# Fitting a helical minibinder to an ArsR-type domain

A lone phenylalanine stands among the methionines and leucines of the site we want to cover. It belongs to our target, an HTH arsR-type domain-containing protein from the Parcubacteria group.

The target sequence is: MSELCKQMAKMGKGLGNENRFTILQVLMKKPSTVGEISKKVELPQPSVSQHLKVLKEANLVENTRKGQEVLYKVNVSFMASLLKTLTTNLSNKNY

The starting binder, with 65 residues in two helices, is: QDEEEHKEFKRAIKRVLFYLKKFIKDMWDDLKGDKERTEEEEERLAEAEEMEEELEKLEKALEEA

The two are predicted to dock like this:
């Protein structure tokens, strides 16, 4: 319960910022580099990098090296797994 | 009391549902308007469908709790 609540708090923090929410929308449409995100959301690259760090700590995004570039994408499998875990915990009332 | 912890858990779930439902809806609106979708866009649509299914299950469980 407390670890699940902590993960939910991280997810809420990650999603609760307008700029981070917009970054997630860009990434859901197409995996992108920091430079590509910066252009699309019109924020400086350092700001985008900081937002991506928060999102990665919340497990909302993942990255992959593609040559010398880092490509970010939404971590759909983690999100789906978390939602399934929440559903199971509510249904079983194991507390 | 466990009941207060249960209420906080449900409140946190409602916040997650709010943001993720908006996220998925915006993606659907963007993709469903296209005349023809690329292979990459089809993959994004499949991921959105997976998320929507899990959100529906969670929402149902929340109503029963």
């Amino acid at each position: 319960m407390s670890e699940l609540c902590k993960q939910m708090a991280k997810m809420g923090k990650g999603l609760g910022n307008e700029n981070r929410f917009t970054i997630l929308q860009v990434l859901m449409k197409k995996p992108s580099t920091v430079g590509e995100i910066s252009k699309k959301v019109e924020l400086p690259q350092p700001s985008v990098s900081q937002h991506l760090k928060v999102l990665k700590e919340a497990n909302l995004v993942e990255n992959t090296r593609k040559g010398q570039e880092v490509l970010y994408k939404v971590n759909v499998s983690f999100m789906a797994s978390l939602l399934k875990t929440l559903t199971t915990n509510l249904s079983n009332k194991n507390y | 009391q466990d009941e207060e912890e249960h209420k906080e858990f449900k409140r946190a779930i409602k916040r997650v549902l709010f943001y993720l439902k908006k996220f998925i809806k915006d993606m659907w609106d963007d993709l469903k308007g296209d005349k023809e979708r690329t292979e990459e866009e089809e993959e994004r649509l499949a991921e959105a469908e997976e998320m929507e299914e899990e959100l529906e299950k969670l929402e149902k469980a929340l109503e029963e709790a």

All structures and binding changes here come from a model's predictions for each mutant, not from measurements. Substitutions are always in the binder, and each mutant is built on the best design so far, the incumbent.

## 1. F23L+M51L

Would F23L+M51L make the binder better? Probably, yes. On the first helix, L23 keeps the phenylalanine's contacts with target F21, L24, Q25 and M28. On the second, L51 holds target V76, M79 and A80 but lets go of L83, while binder L20 gains target M79. Leucine may fit these nonpolar surfaces more neatly, though neither substitution can be credited alone. Both carry forward.

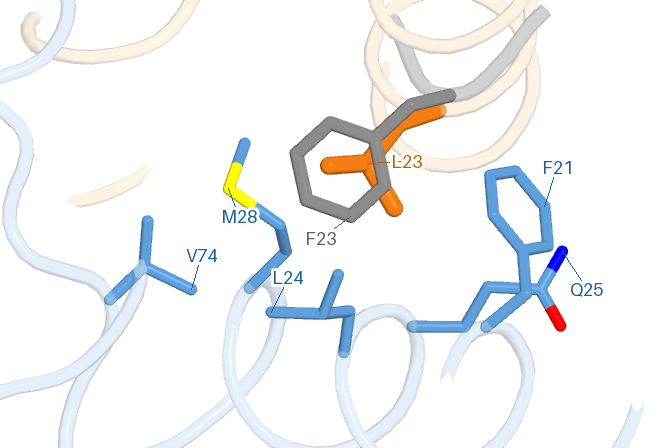
F23L beside target F21, L24, Q25, M28 and V74, with the old side chain gray, the new one orange and target residues blue. In every panel, a dashed line is a polar contact in that particular model; the text follows the consensus of the predictions, so the two can differ.

## 2. I13V+Y19V

Does I13V+Y19V help or hurt? Neither, by prediction. The smaller side chains reach less far: position 13 loses target L90 and position 19 loses target G16. Their remaining contacts, with target M8, L86, L15 and F21, apparently suffice. The incumbent stays.

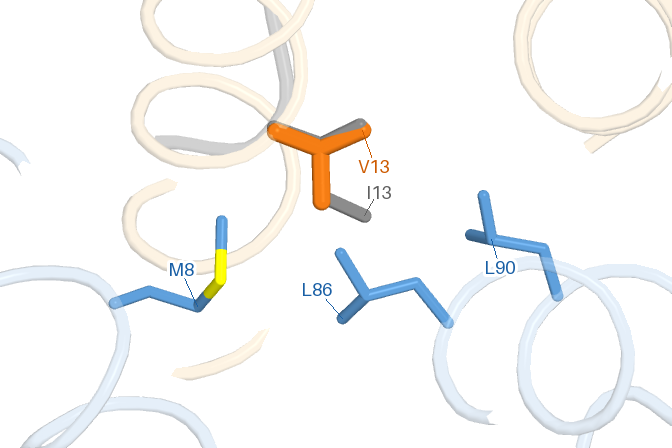
I13V beside target M8, L86 and L90.

## 3. V16S+L23R

Might V16S+L23R make this a weaker binder? Yes, it is predicted to be weaker. Where valine rests against target M8 and M11, serine only grazes M8. R23 leaves target L24, Q25 and M28, forming a salt bridge with target E18 and a hydrogen bond to the backbone of target L15. These polar links probably cannot repay the lost nonpolar packing, and the pair is dropped.

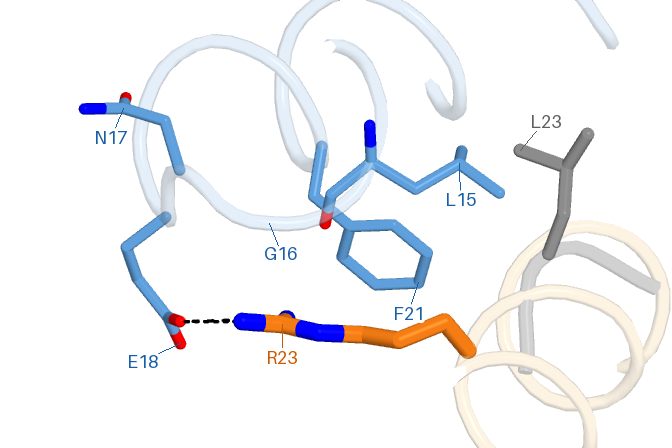
L23R, with the old binder laid onto the new pose, beside target L15, G16, N17, E18 and F21.

## 4. E36G

Does the E36G mutant bind the target more tightly than the incumbent? No, modelled binding is essentially unchanged. Position 36 lies in the binder's loop, where neither residue makes lasting contact with the target. Glutamate stays.

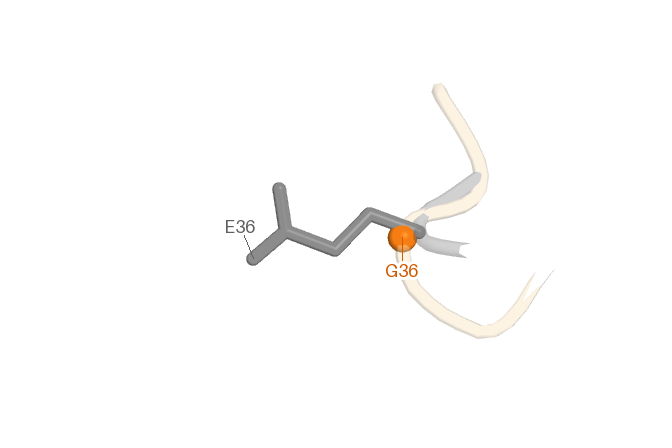
E36G, with no target residue close enough to draw.

## 5. H6E+E40G

Is H6E+E40G expected to increase affinity? No, no change is expected. On the first helix, histidine lies against target K93, which glutamate hardly reaches despite its opposite charge. On the second, glycine gives up a faint touch on target P31. Both contacts seem peripheral, and the incumbent stands.

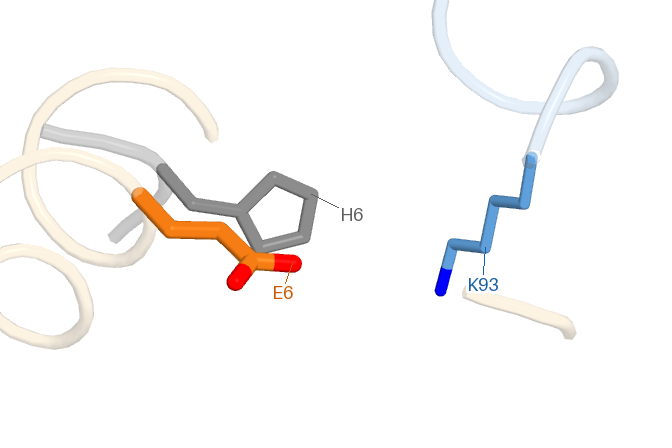
H6E beside target K93.

## 6. V16I

Would V16I improve the binder? The prediction says yes. Isoleucine meets the same target residues as valine, M8 and M11, and its extra carbon plausibly fills the space more snugly. Nearby, binder F9 takes over from I13 in touching target M8. This substitution comes alone, so it earns the credit and joins the incumbent.

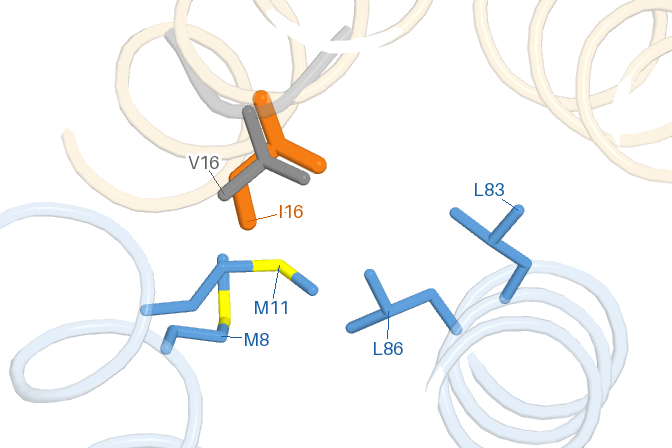
V16I beside target M8, M11, L83 and L86.

## 7. L20F+K57F

Does L20F+K57F help or hurt? In the model it does neither. F20 adds target M11, L60 and M79 to leucine's partners, L15 and L83, while position 57 on the second helix only brushes target T87 either way. Touching more residues need not mean a better fit, and neither substitution is kept.

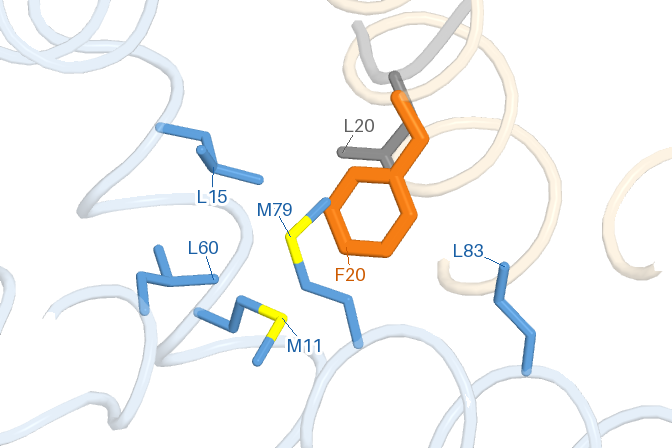
L20F beside target M11, L15, L60, M79 and L83.

## 8. D30Q+A61W

Could D30Q+A61W weaken binding? Yes, predicted binding is far weaker. Q30 still touches target K29 but loses the salt bridge. Near the end of the second helix, W61 keeps target L90 and loses T87, and binder F9 parts from target L4, M8 and L90. The bulky tryptophan may pry this end of the interface apart, though its effect is not isolated. The incumbent stays.

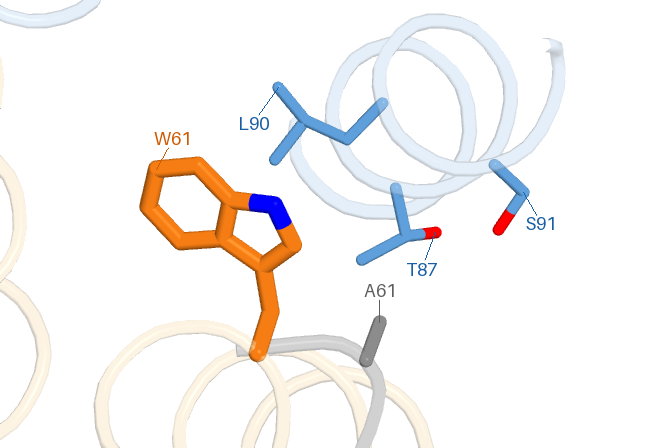
A61W beside target T87, L90 and S91.

## 9. F9Y+A12R

Does the F9Y+A12R mutant hold the target more tightly than the incumbent? No, computed binding is about the same. Tyrosine loses target M1 but preserves the ring's contacts with L4, M8, L86 and L90. Arginine leans on target M8, which alanine scarcely reaches. The aromatic packing seems largely intact, and the incumbent remains.

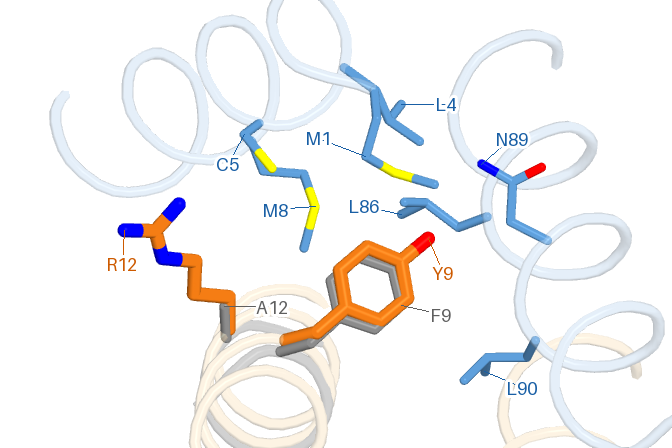
F9Y+A12R beside target M1, L4, C5, M8, L86, N89 and L90.

## 10. I16Y+L51V

Is I16Y+L51V expected to raise affinity? No, a decrease is expected. Tyrosine reaches further, to target L15, L82, L83 and L86, and hydrogen-bonds to the backbone of target M79, but binder L20 loses target L15. Meanwhile, V51 trades packing against target V76, M79 and A80 for glancing contacts. Crowding at 16, a gap at 51, or both could be responsible. Neither is kept.

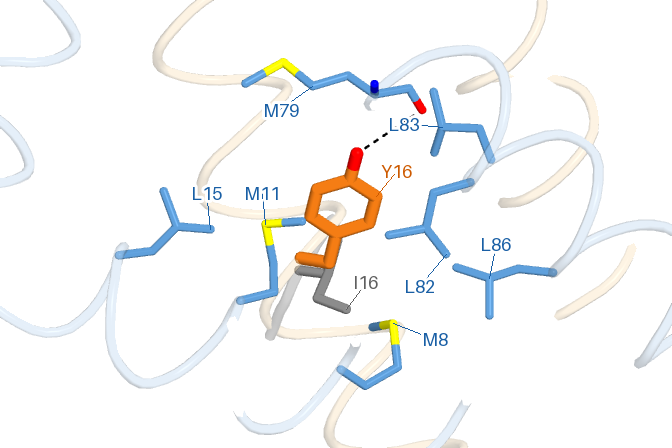
I16Y beside target M8, M11, L15, M79, L82, L83 and L86.

## 11. E5G+E8R

Would E5G+E8R make a better binder? Probably, yes. Neither position, early in the first helix, has steady target contact before or after, and elsewhere the binder only loses contacts, at target A80 and T87. The contacts do not explain this result. Both substitutions enter the incumbent.

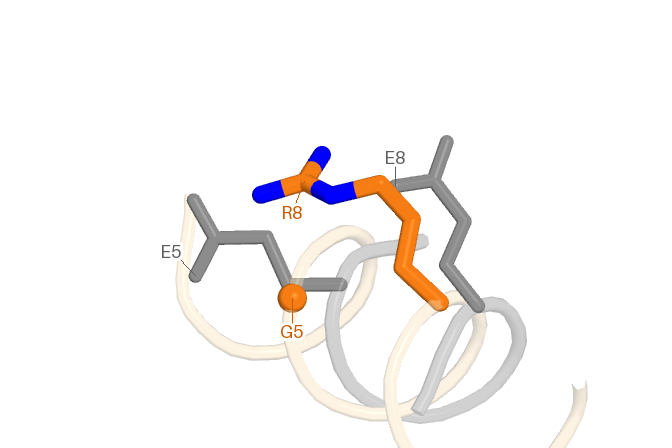
E5G+E8R, with no target residue near enough to show.

## 12. E54Q

Does E54Q help or hurt? Neither effect is predicted. On the second helix, glutamine lies along target L83 and K84 as glutamate does, and adds A80. The negative charge appears dispensable even beside a lysine, but the incumbent keeps E54.

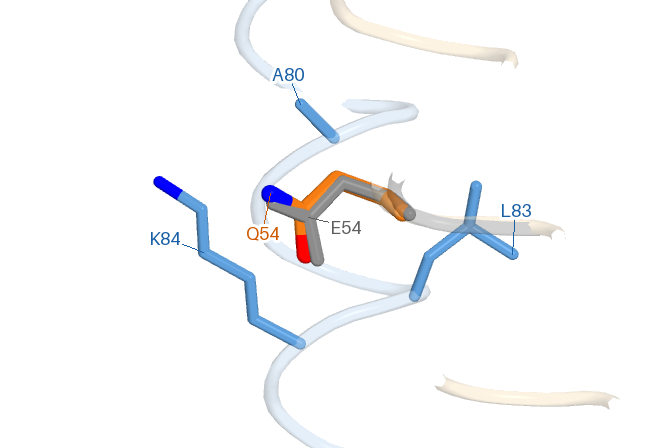
E54Q beside target A80, L83 and K84.

## 13. I13V+E47K

Might I13V+E47K leave the binder weaker? Yes, weaker binding is predicted. V13 exchanges target L90 for M8. On the second helix, K47 still touches target V76, but a positive charge replaces the salt-bridge partner of target K73. Since I13V is tolerated in mutant 2, suspicion falls on the charge reversal, although the backgrounds differ. The pair is discarded.

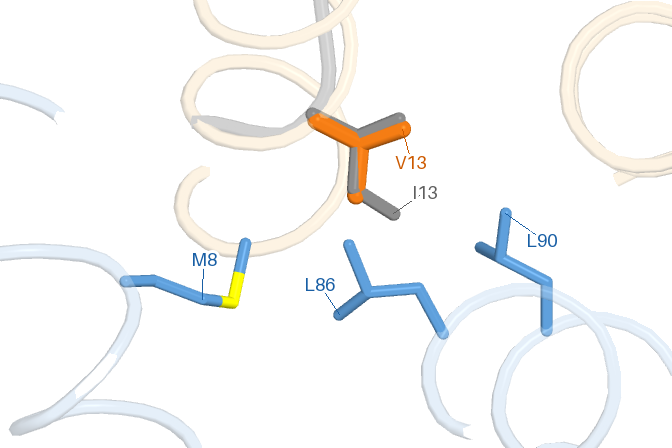
I13V beside target M8, L86 and L90.

## 14. I16R+K22Q

Does the I16R+K22Q mutant bind more tightly than the incumbent? No, modelled binding is weaker. Q22 keeps lysine's contact with target F21. R16 still meets target M8 and M11 and adds a hydrogen bond to the M8 backbone, yet binder F9 loses target M8 and binder L20 loses target L83. A long, charged side chain likely unsettles this nonpolar patch. The incumbent holds.

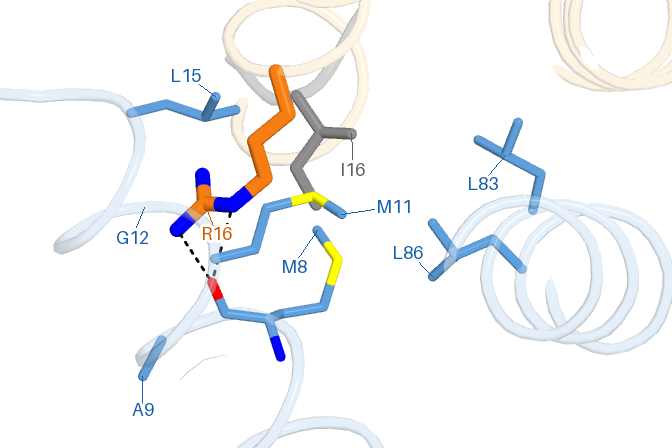
I16R beside target M8, A9, M11, G12, L15, L83 and L86.

## 15. M27A+D30H

Is M27A+D30H expected to increase affinity? Yes, an increase is expected. Late in the first helix, A27 keeps target M28 and releases K29, while H30 rests on target K29 without aspartate's salt bridge. Binder L51 now reaches target M28, perhaps because alanine makes room. Both substitutions carry forward, and the result suggests that losing this bridge does not by itself explain mutant 8.

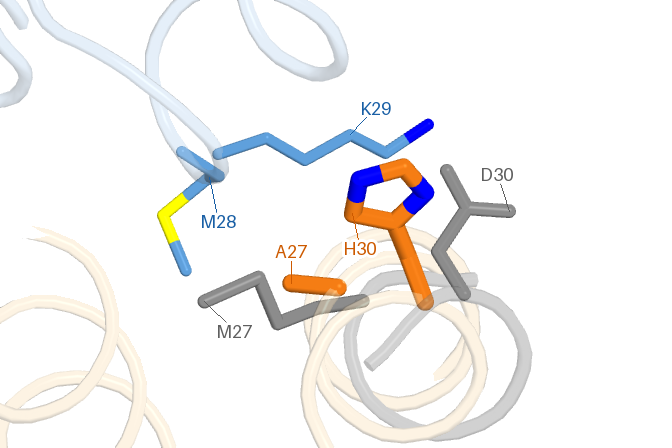
M27A+D30H beside target M28 and K29.

## 16. E59Q+E64K

Would E59Q+E64K make the binder better? Probably not; it looks unchanged. On the second helix, position 59 has no lasting target contact either way, and K64 loses only a fleeting touch on target K93. The incumbent stays.

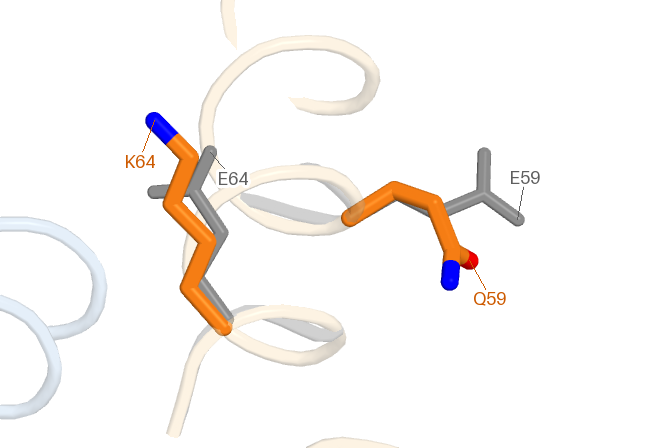
E59Q+E64K, with no target residue close enough to draw.

## The final design

The best design is mutant 15, which carries E5G+E8R+V16I+F23L+M27A+D30H+M51L and is predicted to bind far better than the start.

Its sequence is: QDEEGHKRFKRAIKRILFYLKKLIKDAWDHLKGDKERTEEEEERLAEAEELEEELEKLEKALEEA

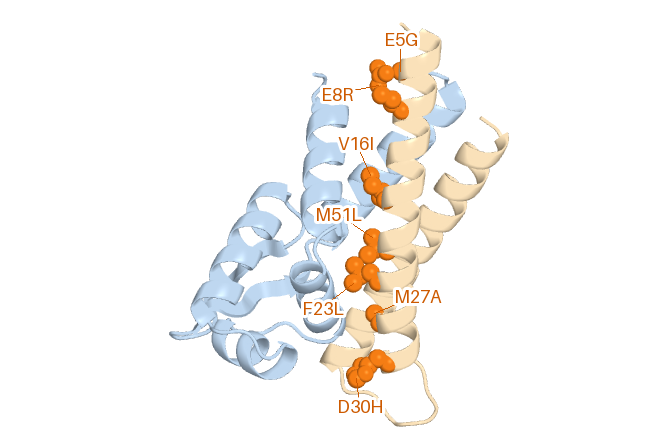
The final complex, with the target pale blue, the binder pale orange and side chains that differ from the start as orange spheres.

## What does this target want?

The predictions favor a nonpolar face with carefully sized side chains. On the binder's first helix, an aromatic ring at 9 and aliphatic residues at 13 and 16 cover target M8, M11, L86 and L90. Isoleucine fares best at 16, while Y19, L20 and L23 extend the packing across target L15, F21 and M28. On the second helix, L51, L55, L58 and L62 follow the target from V76 to L90.

At the rim, the predictions favor glutamate at 47 opposite target K73, and alanine at 27 together with histidine at 30. They also favor G5 with R8, for reasons the contacts leave open.

They disfavor mutants with serine, tyrosine or arginine at 16, arginine at 23, lysine at 47, valine at 51 and, most strongly, tryptophan at 61 with glutamine at 30. Each of those warnings comes from paired substitutions, but together they suggest avoiding buried charge, gaps and excess bulk.